# Tuning a nanobody against an FAD-linked oxidase domain

The target is an FAD linked oxidase N-terminal domain-containing protein from a marine sediment metagenome.

Target sequence: MSGIKVTLHRIPNDEVLPIIRVFEQANYWEFLVNSAKTTNLRIVGGGTGYNLLAEFAADAVESVEFI

Starting nanobody, numbered sequentially along the chain: QVQLQESGGGLVQAGGSLRLSCAASGNIFNVKIMGWYRQAPGKERELVASIFVGGLTSYADSVKGRFTISRDNAKNTVYLQMNSLKPEDTAVYYCAAIEFDYGIVRPGEEEFVDYWGQGTQVTVSS

Co-folded model of the target and the binder:
Amino acid sequence: MSGIKVTLHRIPNDEVLPIIRVFEQANYWEFLVNSAKTTNLRIVGGGTGYNLLAEFAADAVESVEFI
Amino acid sequence: QVQLQESGGGLVQAGGSLRLSCAASGNIFNVKIMGWYRQAPGKERELVASIFVGGLTSYADSVKGRFTISRDNAKNTVYLQMNSLKPEDTAVYYCAAIEFDYGIVRPGEEEFVDYWGQGTQVTVSS
């Protein structure tokens, strides 16, 4: 159940490898649309209370998955 | 109101493939996430795959590497390509759509789903 991998988009026509971020203590993800109408992907860890581990612009993310 | 119409279910041998389709119609302006849930007999409905309007995808661990979700924005249709099917994939598959304009949404929690399709049966025989 633990562990989330985030794969970020590569820039078109750029040979740089995709950026992969792994959050082994992550418990779930969620989307937030803020007041400026931009959407973020939030990676949330376990434990009591809200434990934000990372936040990405959703349009920069190719995929999110449990590992 | 949004209407979701699934198709593509059926009976298939283990190791086979199926492709599910879900066409969305109606007032779809705020539909930002579409996806597939499934419910096996005696079990709770679970998220299988989802796709965000910007292309971001997610998959349940049990289907990763075997299933692919995709979206045709011109047709407002999402697809689930299901390969290497197993008997445990047997379930009713539901198309789901989530509207949001502001706030937090967790696609893995079915209470966030705003619209459901009627369901299409997938049966995988051994």
């Amino acid at each position: 159940m633990s562990g989330i991998k985030v794969t970020l988009h590569r820039i078109p026509n750029d040979e740089v490898l995709p950026i992969i971020r792994v959050f082994e203590q992550a418990n779930y993800w969620e989307f937030l649309v803020n007041s400026a109408k931009t959407t973020n992907l939030r990676i949330v860890g376990g434990g009591t209370g809200y434990n934000l581990l990372a936040e990405f612009a959703a349009d920069a993310v190719e995929s999110v998955e449990f590992i | 109101q949004v209407q979701l119409q699934e198709s593509g279910g059926g009976l298939v041998q283990a190791g086979g493939s199926l492709r599910l389709s879900c066409a969305a119609s109606g007032n779809i302006f705020n539909v930002k996430i579409m996806g597939w849930y499934r419910q096996a007999p005696g079990k709770e409905r679970e998220l299988v795959a989802s796709i965000f309007v910007g292309g971001l995808t997610s998959y349940a661990d049990s289907v990763k590497g075997r299933f692919t979700i995709s979206r045709d924005n011109a047709k407002n249709t999402v697809y689930l390509q299901m390969n290497s099917l197993k008997p445990e994939d047997t379930a009713v598959y539901y198309c789901a759509a989530i509207e949001f304009d502001y706030g937090i949404v967790r696609p893995g929690e079915e209470e966030f789903v705003d619209y459901w399709g009627q369901g299409t049966q997938v049966t995988v025989s051994s």

All the structures and effects that follow are computed predictions, and none has been checked at the bench.

## 1. T57R

We begin in the binder's CDR2 with T57R, which left predicted affinity about level. Threonine and arginine both made backbone-to-backbone hydrogen bonds with target E62 and V64. Such pairing needs only the main chain, which probably explains the tolerance. The starting design remained our baseline, the best design so far.

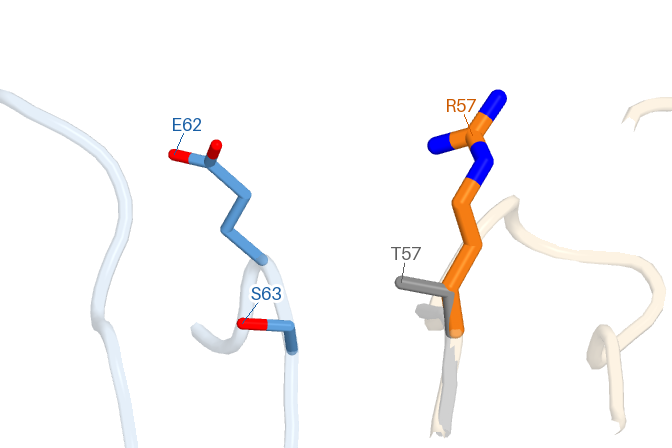
T57R beside target E62 and S63, with the old side chain gray, the new one orange and target residues blue. Dashes in these pictures mark polar contacts in a single prediction; the text goes by what most predictions agree on, which may be fewer bonds.

## 2. Y102I

Over in CDR3, Y102I also made little difference to predicted affinity. Isoleucine rested against target N34 and S35 as tyrosine had, so the ring seemed dispensable. Binder F100 reached target T39, while binder F52 lost target F31 and binder D101 lost its backbone hydrogen bond to target K37. Tyrosine stayed.

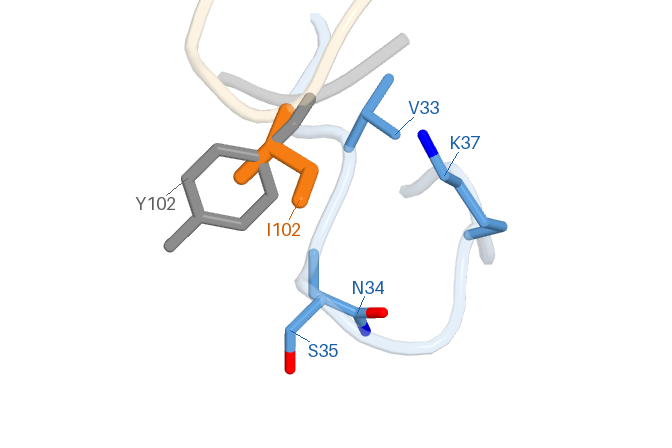
Y102I with target V33, N34, S35 and K37.

## 3. L56K

With L56K in CDR2, predicted affinity fell. Leucine had nestled against target F31 and V61, whereas the lysine variant could not be placed reliably. Burying a charge against those nonpolar side chains was probably costly, and leucine was kept.

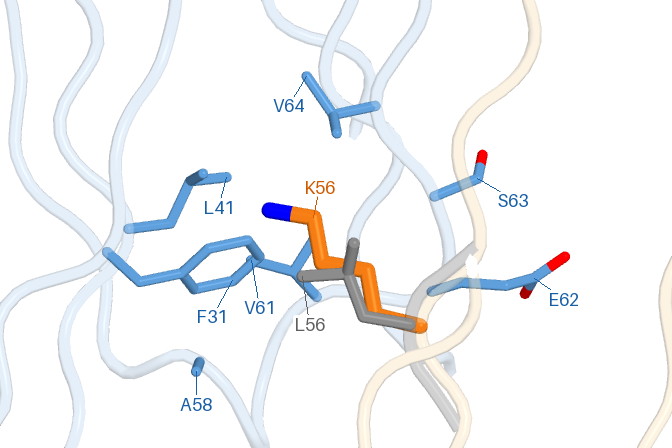
L56K laid onto the earlier design's pose, near target F31, V61 and their neighbors.

## 4. G103S

The CDR3 replacement G103S lowered predicted affinity and left the binding geometry uncertain. Glycine had paired its backbone with that of target V33. Even a small side chain may crowd this spot or restrict the backbone's shape, so glycine stayed.

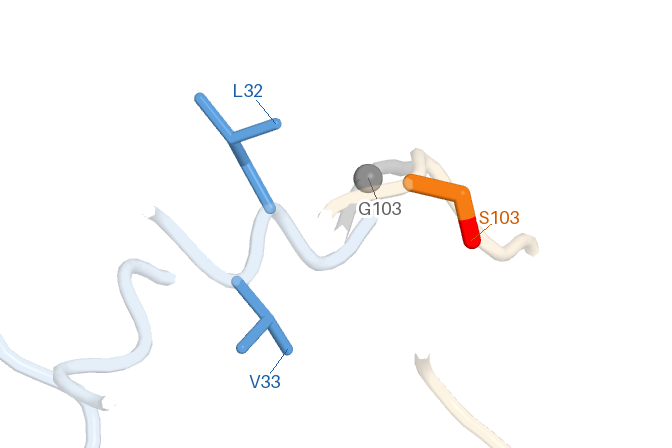
G103S beside target L32 and V33.

## 5. Y102S

Predicted affinity rose with Y102S. Tyrosine's contacts with target N34 and S35 gave way to a light brush against V33 and K37, and binder framework residue K64 gained a salt bridge to target E65. A small polar residue may suit this loop, although the local contacts did not explain the gain. This became the baseline.

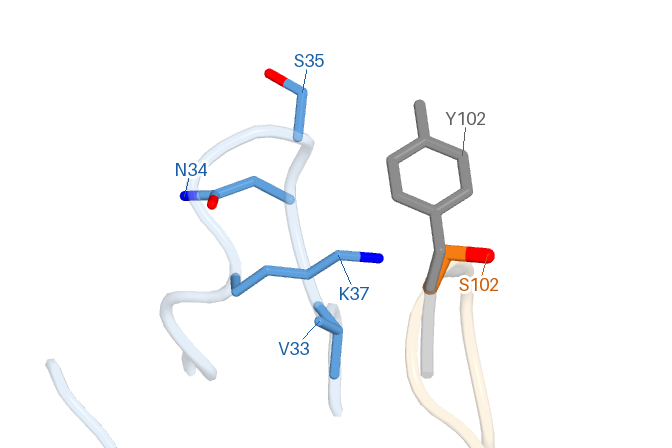
Y102S among target V33, N34, S35 and K37.

## 6. D101N

Next door, D101N brought predicted affinity down. Aspartate had made a backbone hydrogen bond to target K37, but asparagine only grazed V33. The two are nearly the same size, suggesting that a negative charge helped hold the loop near the lysine. We kept aspartate.

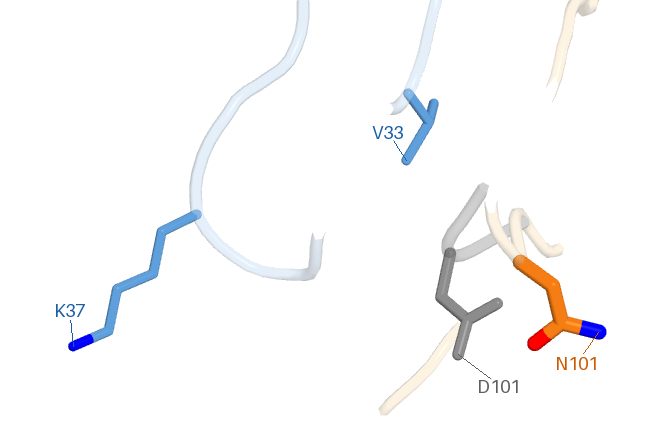
D101N with target V33 and K37.

## 7. T57N+R106S

For T57N+R106S, predicted affinity fell sharply, and no dependable complex emerged. Binder T57 had paired with the target backbone, while CDR3's R106 had lain against target Y28 and E30, forming a salt bridge with the latter. Losing that bridge was a plausible cause, but neither replacement was tried alone. The baseline stood.

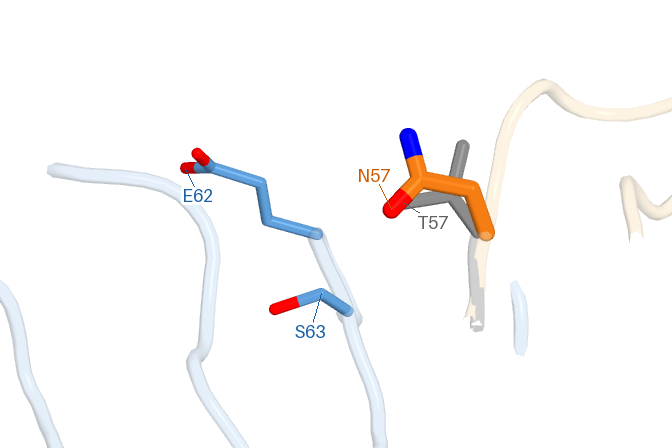
T57N, from the double variant, beside target E62 and S63.

## 8. S58D

S58D, in CDR2, produced a fall in predicted affinity, with no trustworthy binding arrangement. Serine had sat by target V64, hydrogen-bonding to its backbone. A carboxylate was probably a poor match for the nonpolar surface of target V64 and nearby W29. Serine stayed.

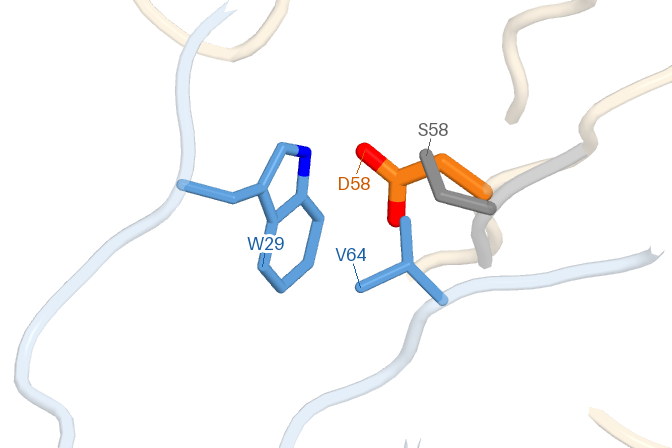
S58D near target W29 and V64.

## 9. F100Q

Predicted affinity also fell with F100Q in CDR3. Phenylalanine had pressed against target F31 and V33, and with glutamine the complex became uncertain. A polar amide presumably could not stand in for a ring on this hydrophobic patch, so phenylalanine remained.

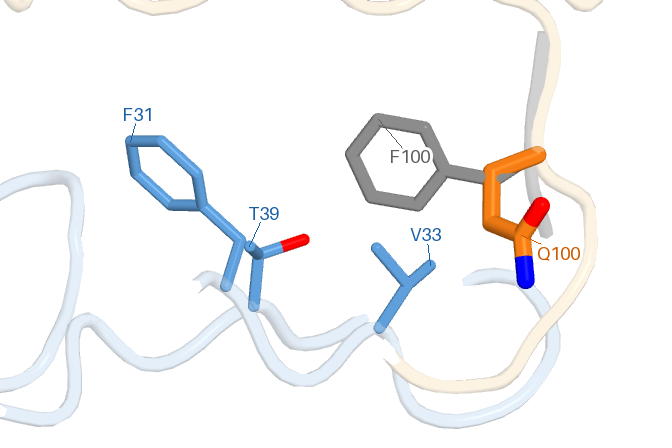
F100Q with target F31, V33 and T39.

## 10. T57I+D101E

Together, T57I+D101E reduced predicted affinity. Isoleucine preserved the backbone pairing with target E62 and V64. Glutamate lost the backbone hydrogen bond to target K37 and merely skimmed V33, while binder F100 slipped off target F31. The resemblance to D101N suggested that aspartate's length mattered as well as its charge, though this pair could not prove it. Neither replacement was kept.

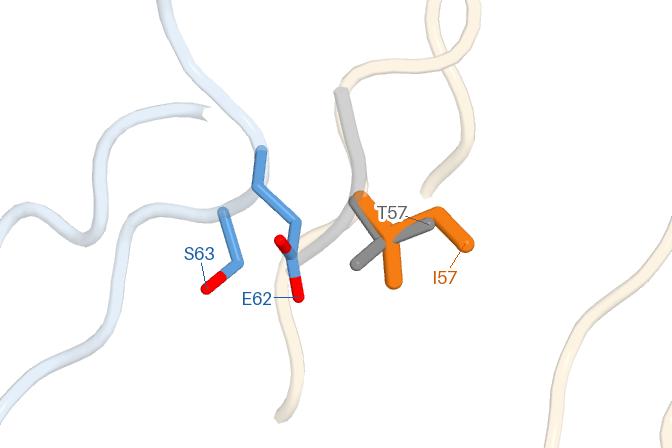
T57I, from the double variant, beside target E62 and S63.

## 11. F52Y

Back in CDR2, F52Y raised predicted affinity. The ring kept its contacts with target F31, T39 and A58, and tyrosine added a hydrogen bond to T39. The likely benefit was a hydroxyl finding a polar partner without sacrificing packing. This variant became the baseline, carrying Y102S with it.

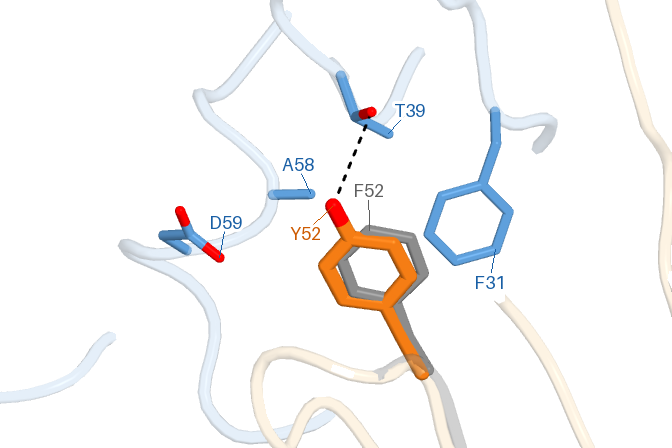
F52Y among target F31, T39, A58 and D59.

## 12. S102E

Predicted affinity held roughly steady with S102E. Where serine had brushed target V33 and K37, glutamate settled against N34 and S35. Binder F100 gained target T39, but the hydrogen bonds from binder Y52 to T39 and from binder D101's backbone to target K37 disappeared. These shifts may have offset one another, and serine stayed.

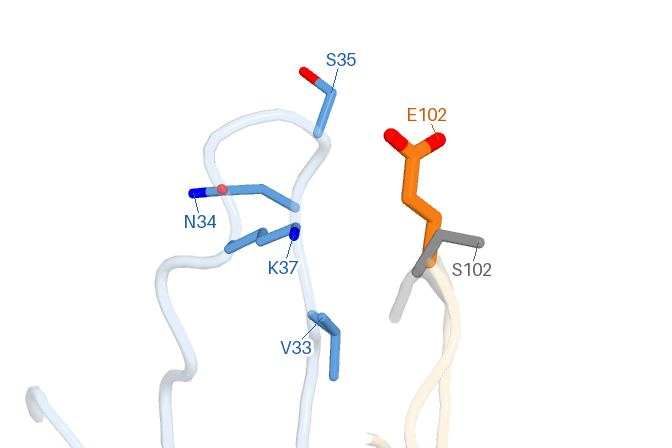
S102E with target V33, N34, S35 and K37.

## 13. I104E

A steep fall in predicted affinity followed I104E in CDR3, and the variant had no reliable placement. Isoleucine had lain against target E30 and L32. Glutamate probably both removed hydrophobic contact with L32 and brought a repelling charge up to E30. Isoleucine was retained.

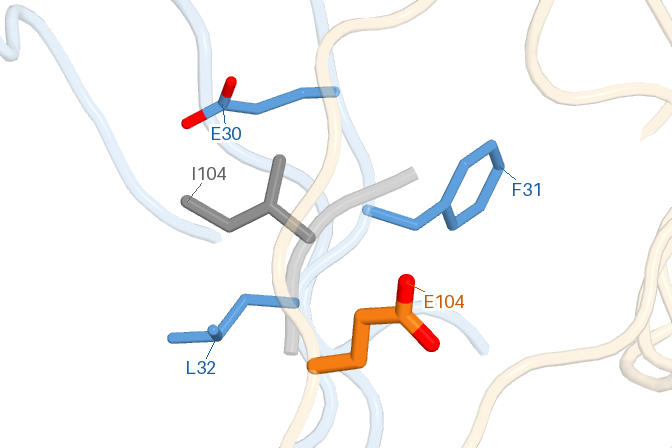
I104E laid onto the earlier design's pose, beside target E30, F31 and L32.

## 14. Y52F+S102T

With Y52F+S102T, predicted affinity dropped a long way. Binder position 52 still touched target T39 and A58 but lost F31 and the hydrogen bond to T39. Threonine met target N34, binder F100 gained T39, and binder D101 lost its backbone bond to target K37. Undoing F52Y presumably contributed, but threonine's share was not isolated. The baseline was unchanged.

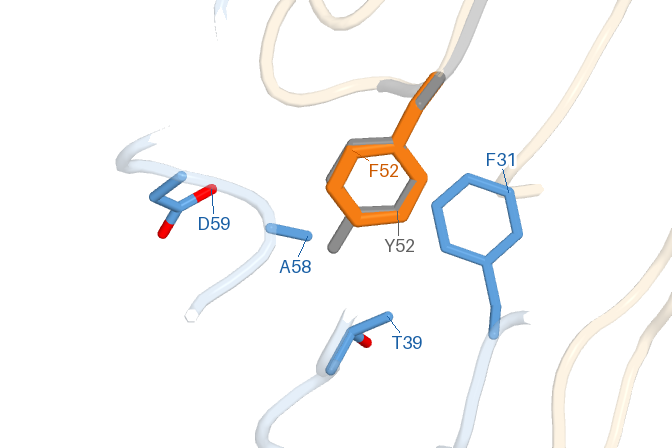
Y52F, from the double variant, with target F31, T39, A58 and D59.

## 15. G103D

G103D lowered predicted affinity. Its backbone pairing with target V33 survived, and binder F100 gained target T39, but binder D101 lost its backbone bond to target K37. Since serine had also done poorly here, the loop seemed to prefer no side chain at this position. Glycine stayed.

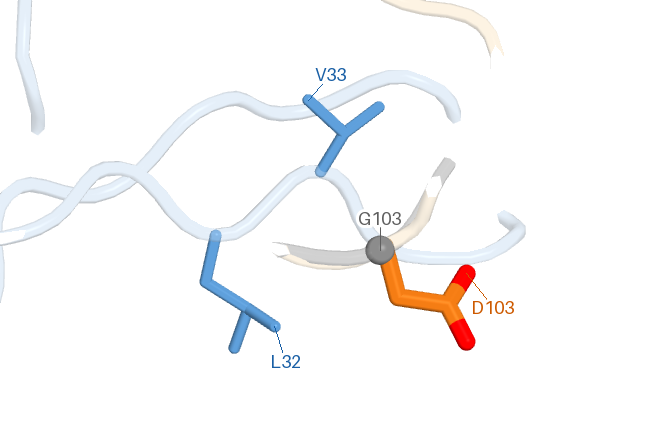
G103D beside target L32 and V33.

## 16. S58Y+G108R

Predicted affinity rose with S58Y+G108R. Serine had touched target V64 and bonded to its backbone, whereas tyrosine spread across W29, V64 and F66. In CDR3, glycine had made no lasting contact, but arginine reached target W29 and F66 too. Both side chains can lie flat against aromatic rings, so covering this patch probably helped, though we cannot divide the credit.

Elsewhere, binder P107 gained target W29 and binder F100 gained target T39. Binder D101 traded its backbone bond to target K37 for a salt bridge, and binder Y52 lost its hydrogen bond to T39. Both replacements joined the baseline.

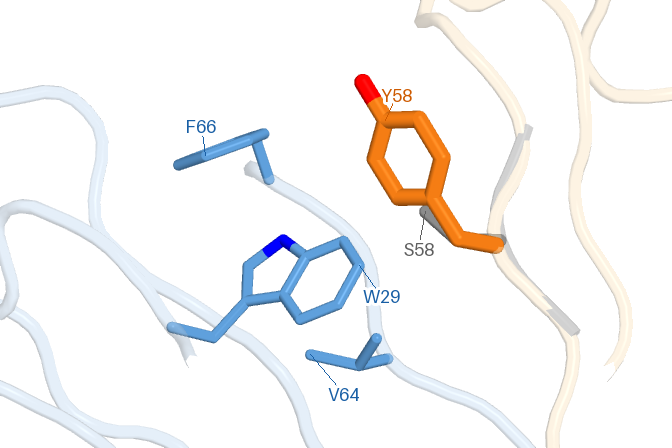
S58Y, from the double variant, with target W29, V64 and F66.

## 17. F100Y+G103F

F100Y+G103F sent predicted affinity far down, leaving no credible complex. Binder F100 had contacted target F31, V33 and T39, and binder G103 had paired with V33's backbone. A ring at 103 could well have caused crowding, but this variant could not separate that from the added hydroxyl at 100. Neither was kept.

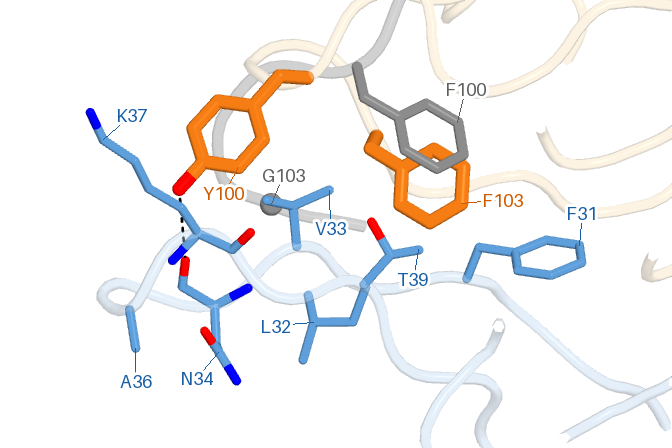
F100Y+G103F along target F31, L32, V33, N34, A36, K37 and T39.

## 18. F100Y

On its own, F100Y cut predicted affinity severely. Tyrosine kept target V33 and reached K37, hydrogen-bonding to its backbone, but gave up F31 and T39. The hydroxyl apparently drew the ring off its hydrophobic seat. So the same change that helped at binder position 52 hurt here, despite a new hydrogen bond. Phenylalanine stayed.

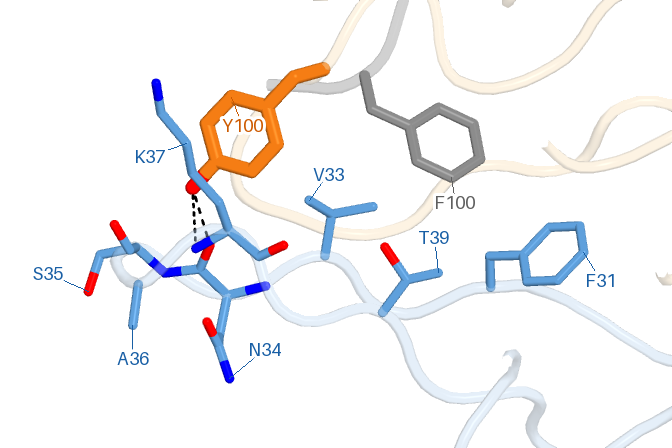
F100Y near target F31, V33, K37, T39 and their neighbors.

## What this target wants from a binder

The best design came from variant 16 and carried F52Y+S58Y+Y102S+G108R. Its predicted affinity was far above the starting design's, and its interface was modelled with confidence.

Final sequence: QVQLQESGGGLVQAGGSLRLSCAASGNIFNVKIMGWYRQAPGKERELVASIYVGGLTYYADSVKGRFTISRDNAKNTVYLQMNSLKPEDTAVYYCAAIEFDSGIVRPREEEFVDYWGQGTQVTVSS

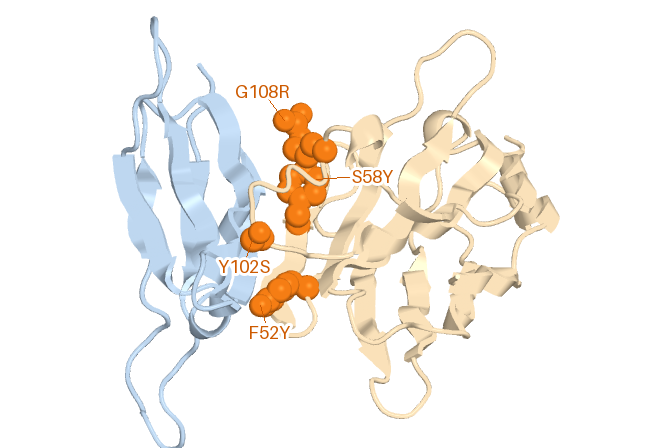
The whole final complex, with the target pale blue, the binder pale orange and side chains that differ from the start as orange spheres.

The predictions favored a binder that paired its backbone with the target's strands, through T57 with target E62 and V64, G103 with target V33, and V105 with target F31. Around that pairing, they favored hydrophobic side chains: binder L56 and F100 on the patch around target F31, and binder I104 against target L32. Tyrosine suited binder position 52, beside target T39 and A58, although its hydrogen bond did not persist. Binder Y58 and R108 were favored as a pair over target W29 and F66.

Charges were best placed opposite a partner, with binder D101 at target K37, binder R106 at target E30 and binder K64 at target E65, though only D101 was varied alone. Binder position 57 tolerated arginine, and 102 did best with serine or glutamate. The predictions argued against lysine at binder position 56, aspartate at 58, glutamate at 104, polar groups at 100, and replacing either D101 or G103.